Student: The target is the ESX secretion-associated protein EspG from Aldersonia: MNWTFTPDQFVYAWEVADADRMPYPLSVRPSARTEDERAEHLRELAPWRAGTVDAELQVALGLLARAPIRLTAFGTDGPARVRILGAASGPTATVVGQSAGEPGELSLWLGKRAELVAQFVTQLPERPTGREQRRAAPFDEVQREPSMLTSPTTATESKHIRRVLRQPKTGVGYLLAELQLESHAPPVERSLSWVDVTDDGRYLVRPGDRVELIPAAREVVITELQKLLAKAA

The starting binder is a nanobody, numbered sequentially: QVQLQESGGGLVQPGGSLRLSCAASGTNYKMYFMGWYRQAPGKERELVASITLLDLKHYAESVEGRFTISRDNVKNTLYLQMNSLKPEDTAMYYCRDRETQSWGQGTQVTVSS

Co-folded model of the target and the binder:
């Protein structure tokens, strides 16, 4: 199931989620500048909400507010911002993406948990796969010049990673998986970064003691996100 | 195991500034994905700012343009520069390592006339 919202429509529909704020990473502002405008917009939108917000849309909004499995994308694509939220509970998943613009329209999908990652990735801007091969090197070496005592293989890997990461970029962002495994504990979080290198393509960057640079087609982004969700489980 | 310790909170008048620090301790610790959170009385804890390995910074809309997150990888210290403070910024501020899920103890920021 799919819905499209103007920002005003989404703000008004969001009231049924009974949450104290708009879900991260969305940036949604009503267009009304005065109390009179707000009152008029609410009157105009009341029939729309009554006709549009059914049981399925209420499930989707509830997932965005409270689901234990969450995926977030936040970053840039040229001058535009990337803002995507995926959420899942049991067999059900939803994805919302906010289009470019000020503020952009929202596209919401509701469906099966198994489709979460694929539907999430469809909201990412399309970019070519990066041309450099997969590489990994220690974090300290990627951030600094290698020492004379560094192994030749490690020095080569970190040099290549630094070169790619220092190139001009058409976009950059992060992908975050969050899992609420215990109701009394904070969610477990795992992340990746993406980099869209000018005149090259997309890479994923995995954090850790060893930083990995992964040239990433759509299928690789899906696989790496699925791994984040599986490892956190 | 990483331990995070916030400092730099206090009482400040509206329009004032504070700089929060979060010192990390631990052998071979690295700040990959860090965040500042805040919790006002009666509200849920919220993300205020975050910084990634690639220095991509995110800010809550309520603080964008006023707050600046940064880190010093040599000192293993995360910072939050808070300018043009408002009464609604009053909260307990927490440092978090989002990779390891570790939290600091918090530092109180109070903005009042």
């Amino acid at each position: 199931m799919n819905w499209t919202f103007t920002p005003d429509q989404f703000v008004y529909a969001w009231e049924v989620a009974d949450a104290d704020r708009m879900p991260y990473p969305l940036s949604v502002r009503p267009s009304a500048r005065t109390e009179d405008e707000r009152a008029e917009h609410l009157r105009e939108l009341a029939p729309w909400r009554a006709g549009t917000v059914d049981a399925e849309l209420q499930v989707a909004l509830g997932l965005l507010a409270r689901a234990p499995i969450r995926l977030t994308a936040f970053g840039t694509d040229g001058p535009a911002r990337v803002r995507i939220l995926g959420a899942a509970s049991g067999p059900t998943a939803t994805v919302v993406g906010q289009s470019a613009g000020e503020p952009g329209e929202l596209s919401l999908w509701l469906g099966k948990r198994a489709e979460l990652v694929a539907q999430f990735v469809t909201q990412l801007p399309e970019r070519p796969t990066g041309r450099e091969q997969r590489r990994a090197a220690p974090f300290d070496e990627v951030q600094r010049e290698p020492s004379m005592l560094t192994s030749p293989t490690t020095a080569t890997e970190s040099k290549h990673i630094r070169r790619v990461l220092r190139q001009p970029k058409t976009g950059v962002g992060y992908l975050l998986a969050e899992l609420q495994l215990e109701s009394h504990a904070p969610p477990v979080e795992r992340s990746l970064s993406w980099v869209d290198v000018t005149d090259d393509g997309r890479y994923l960057v995995r954090p850790g003691d060893r930083v990995e640079l992964i040239p990433a087609a759509r299928e690789v982004v899906i696989t790496e996100l699925q791994k984040l969700l599986a490892k956190a489980a | 195991q990483v331990q995070l310790q916030e400092s730099g909170g206090g009482l400040v008048q509206p329009g004032g500034s504070l700089r929060l620090s979060c010192a990390a301790s631990g052998t071979n610790y690295k700040m990959y994905f860090m965040g500042w959170y805040r919790q006002a009385p009666g509200k849920e804890r919220e993300l205020v700012a975050s910084i990634t390995l690639l220095d991509l910074k995110h800010y809550a809309e309520s603080v964008e343009g006023r707050f600046t997150i940064s880190r010093d990888n040599v000192k293993n210290t995360l910072y939050l520069q808070m300018n043009s403070l408002k009464p609604e910024d009053t909260a307990m501020y927490y440092c978090r390592d989002r990779e390891t899920q570790s939290w600091g103890q918090g530092t109180q920021v109070t903005v009042s006339s």

Where do they meet?

Tutor: The binder's CDR2 lies against target strands carrying F74 and V172 to Y174. CDR1 reaches the target's helical F139 and D140 and its P207 loop, while CDR3 meets E189 and P207. Structures and outcomes here are all computational predictions, not measurements.

Student: The binder's K30 touches target F139 and forms a salt bridge with D140. Its Y32 touches F139, P207 and G208 and hydrogen-bonds to that loop's backbone. Would K30E with Y32F make predicted binding worse or better?

Tutor: Far worse, with no reliable pose. Glutamate may repel D140, and phenylalanine lacks tyrosine's hydrogen-bonding hydroxyl, but their effects cannot be separated.

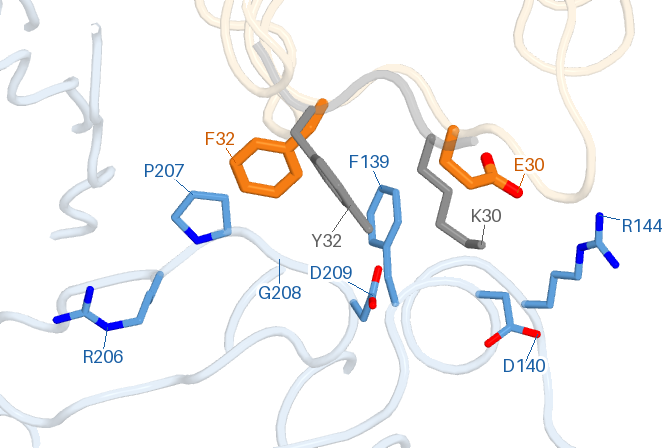
K30E and Y32F near target F139, D140 and P207, with old side chains gray, new ones orange and target residues blue. Here and below, any dashes link polar atoms that lie close in one sampled model; a bond that most other predictions lack is treated as absent in the text.

Student: The binder's H58, in CDR2, rests against target Y24 and F74. Is modelled binding worse or better with H58Y?

Tutor: Better, so this becomes the incumbent, the best design so far. Y58 touches the same residues, and its larger ring probably fits this aromatic patch better. The gain comes despite losing the K30 salt bridge.

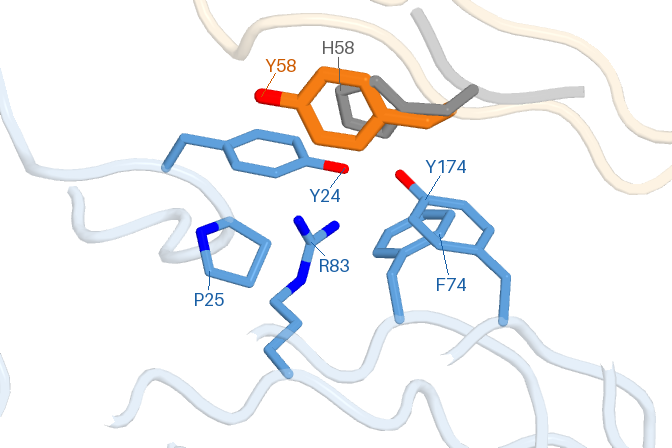
H58Y beside target Y24, P25 and F74.

Student: In CDR2, T52 contacts target Y174, L54 contacts L165, and Y58 contacts Y24 and F74. Is the T52I, L54Y, Y58I variant a stronger or weaker predicted binder?

Tutor: Neither, so the incumbent stays. The pose shifts: I52 meets target S193, Y54 meets Q143 and R166, and I58 meets F74, G173 and Y174. Framework packing against target R21, Y24 and S27 disappears, perhaps offsetting the new contacts.

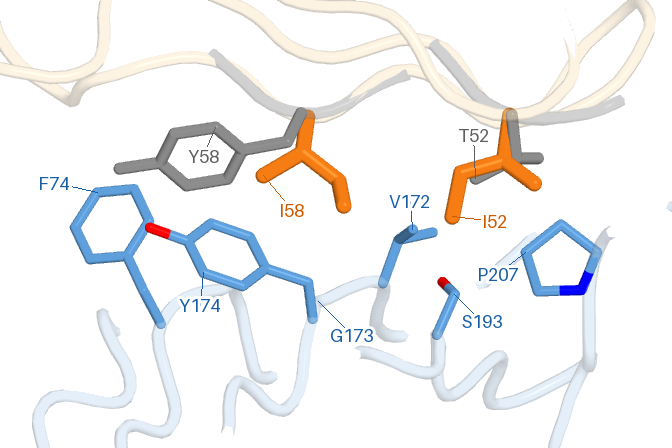
T52I and Y58I near target F74, Y174 and S193, with the old binder overlaid on the new pose.

Student: The incumbent's Y32 touches target F139 and P207 and hydrogen-bonds to S193 and the V205 backbone. S50 only grazes Y174, and Y58 sits on Y24 and F74. What is the computed net effect of Y32V, S50W and Y58K?

Tutor: A large loss, and no dependable pose emerges. Two contacting aromatic rings go while a bulky tryptophan arrives, and any of these could be responsible.

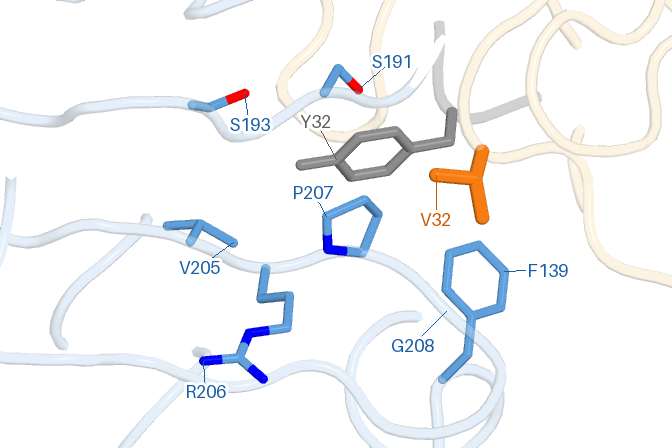
Y32V near target F139, S193, V205 and P207.

Student: The binder's L56 lies on target F74, G75 and V172 to Y174. In CDR3, R98 pairs with E189 and E99 touches P207. Say we introduce L56Y, R98L and E99P: predicted gain, loss or no real change?

Tutor: A large loss. The pose moves, with Y56 against K169 and V172, L98 against Y174, and P99 making only glancing contacts. Salt bridges from R98 to target E189 and from framework E46 to target R21 vanish. Tyrosine may be too bulky here, though lost charge pairing or a proline-constrained loop could also explain it.

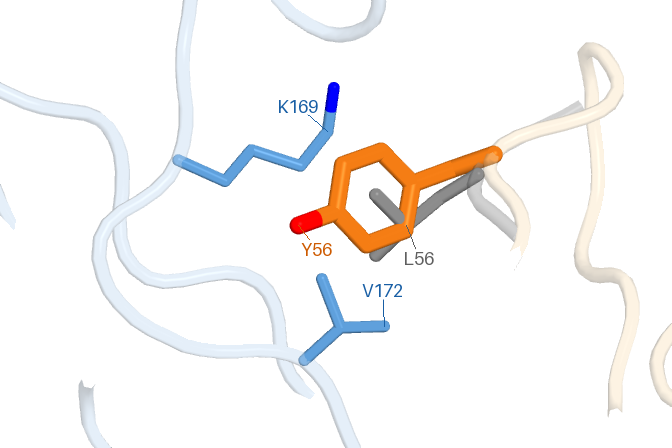
L56Y near target K169 and V172, with the old binder overlaid on the new pose.

Student: The binder's Q101 touches target V188 and E189, hydrogen-bonding to the latter's backbone. Y58 still meets Y24 and F74, and E99 meets P207. Rank Y58F, E99K, Q101R against the incumbent: which is expected to bind more strongly?

Tutor: The incumbent. F58 trades Y24 for Y174, K99 loses P207, and R101 moves its hydrogen bond to the P186 backbone. Added positive charge near E189 apparently does not compensate, although no single mutation can be blamed.

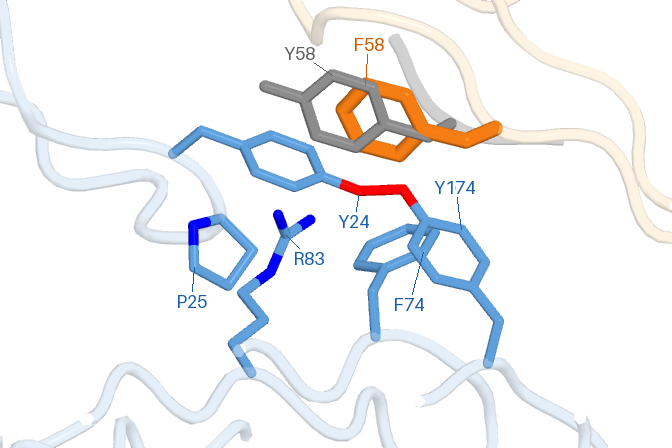
Y58F beside target Y24, F74 and Y174.

Student: The binder's L53, in CDR2, touches target F139, and Q101 has that backbone bond to E189. Would L53V with Q101Y make modelled binding worse or better?

Tutor: Far worse. V53 keeps F139 and adds P207 and a backbone hydrogen bond with Q143. Y101 still contacts V188 and E189 but loses the hydrogen bond. That may matter, yet the contacts do not explain so large a drop.

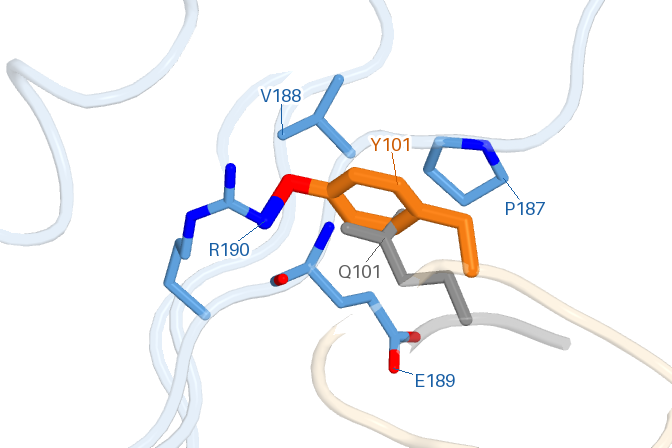
Q101Y beside target V188 and E189.

Student: With Y58 lying against target Y24 and F74, is predicted binding worse or better with Y58N alone?

Tutor: Worse. N58 touches both and even hydrogen-bonds to Y24 and Y174, while binder R96 loses its bond to the target's P187 backbone. A small amide probably cannot replace a broad ring among these aromatics.

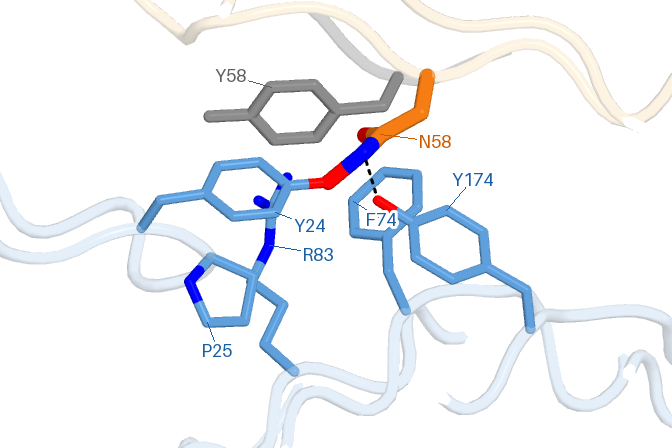
N58 from the Y58N mutation among target Y24, F74 and Y174.

Student: The incumbent's K30 touches target F139 and D140, and L54 touches L165. Does K30L with L54V give a stronger or weaker computed binder?

Tutor: A weaker one. L30 keeps only F139, V54 moves to V172 and V195, and binder R96 loses contacts with P187 and E189. Removing a polar partner for D140 may contribute, but neither mutation is isolated.

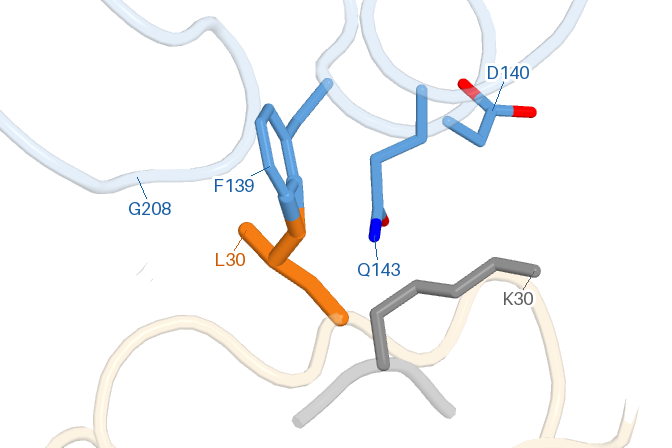
K30L near target F139 and D140.

Student: Y32 has its ring against target F139 and P207 and bonds to S193 and V205, while L56 covers F74, G75 and V172 to Y174. What net effect is predicted for Y32L with L56N?

Tutor: A large loss, leaving no trustworthy pose. Asparagine may suit that largely nonpolar patch poorly. Every variant replacing Y32 has also lost its pose, suggesting the tyrosine matters, though it never changes alone.

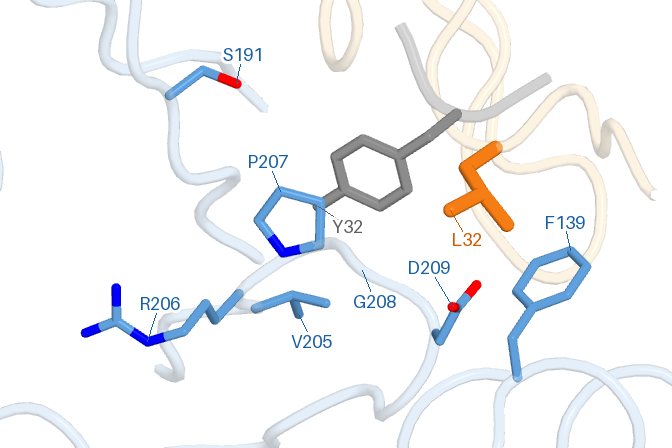
Y32L near target F139, V205 and P207.

Student: L53 contacts target F139, and E99 contacts P207. Say we make L53F and E99Y: gain, loss or no real change in modelled binding?

Tutor: A large gain, and both mutations join H58Y in the incumbent. F53 reaches V205 and P207 as well as F139, Y99 rests on P207, and the K30 salt bridge returns. Phenylalanine plausibly fills a hydrophobic patch more fully, while tyrosine removes a charge beside proline. The credit belongs to the pair.

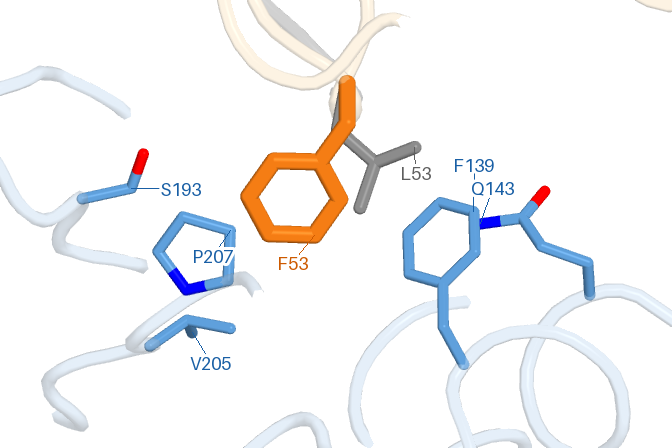
L53F near target F139, V205 and P207.

Student: The binder's N28 makes no lasting target contact, K30 touches F139 and pairs with D140, and L56 covers F74, G75 and V172 to Y174. Which is predicted to bind more strongly, the incumbent or the N28G, K30H, L56V variant?

Tutor: The variant, so all three carry forward. G28 also lacks steady contact, and H30 keeps F139 while hydrogen-bonding to D140. V56 retains everything but G75, and neighboring L54 moves from target L165 to V172. Valine may fit more snugly, or glycine may ease the CDR1 backbone, but the contacts do not settle it.

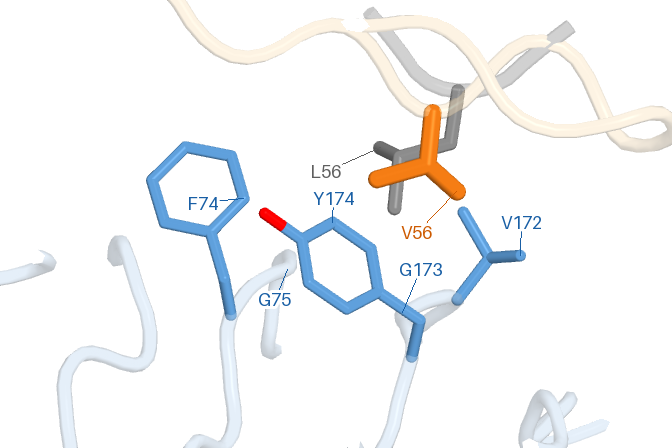
L56V against target F74, G75, V172, G173 and Y174.

Student: Y58 now touches target Y24, P25 and F74. Would Y58V make expected binding worse or better?

Tutor: Worse. V58 meets F74 and Y174 but loses Y24 and P25, and binder V56 loses F74. Together with the asparagine result, this suggests tyrosine's breadth matters beyond simple hydrophobicity. The earlier variant with isoleucine here holds level, but with other mutations and a different pose.

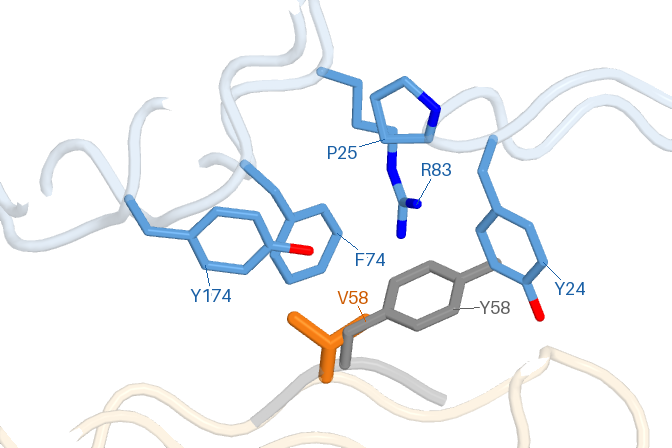
Y58V near target Y24, P25, F74 and Y174.

Student: The binder's Y99 lies on target P207. Is computed binding worse or better with Y99M?

Tutor: Essentially unchanged, so the incumbent keeps tyrosine. M99 also lies on P207, suggesting that nonpolar contact is enough without an aromatic ring.

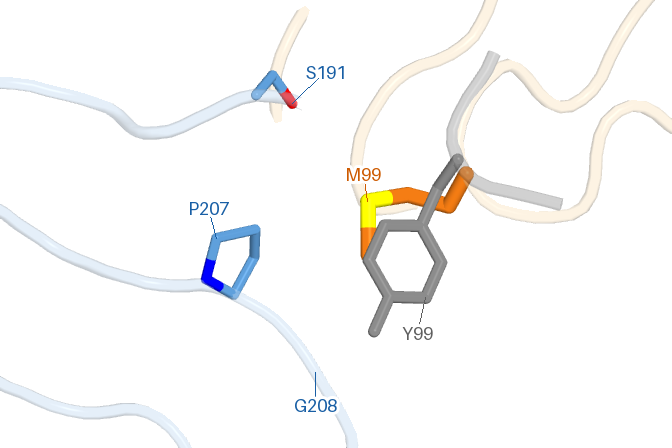
Y99M near target S191, P207 and G208.

Student: Which design comes out best overall?

Tutor: The one carrying N28G, K30H, L53F, L56V, H58Y and E99Y, with a confidently modelled interface and far better predicted binding than the start: QVQLQESGGGLVQPGGSLRLSCAASGTGYHMYFMGWYRQAPGKERELVASITFLDVKYYAESVEGRFTISRDNVKNTLYLQMNSLKPEDTAMYYCRDRYTQSWGQGTQVTVSS

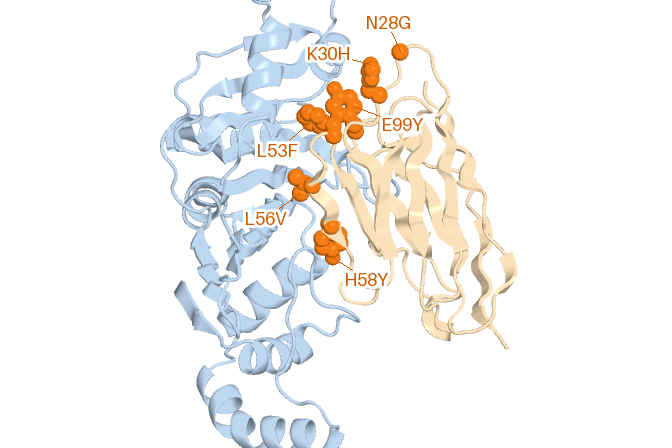
The final complex, with the target pale blue, the binder pale orange and side chains differing from the start as orange spheres.

Student: What does this target want from a binder?

Tutor: The predictions favor aromatic side chains on two patches: binder Y58 against target Y24, P25 and F74, and binder Y32 and F53 against F139 and P207. The evidence is firmest at 58, where single mutations put tyrosine above histidine, asparagine and valine. They also favor a compact hydrophobic residue at 56, tyrosine or methionine at 99, and a polar partner for target D140 at 30, such as histidine.

The best design retains binder R96, R98 and Q101 around target E189, and framework salt bridges from E46 and E61 to target R21 and R29. The predictions discourage small residues at 58 in this pose. More tentatively, since these mutations come in combinations, they discourage replacing Y32 or Q101, putting glutamate beside D140, and placing tyrosine or asparagine at 56.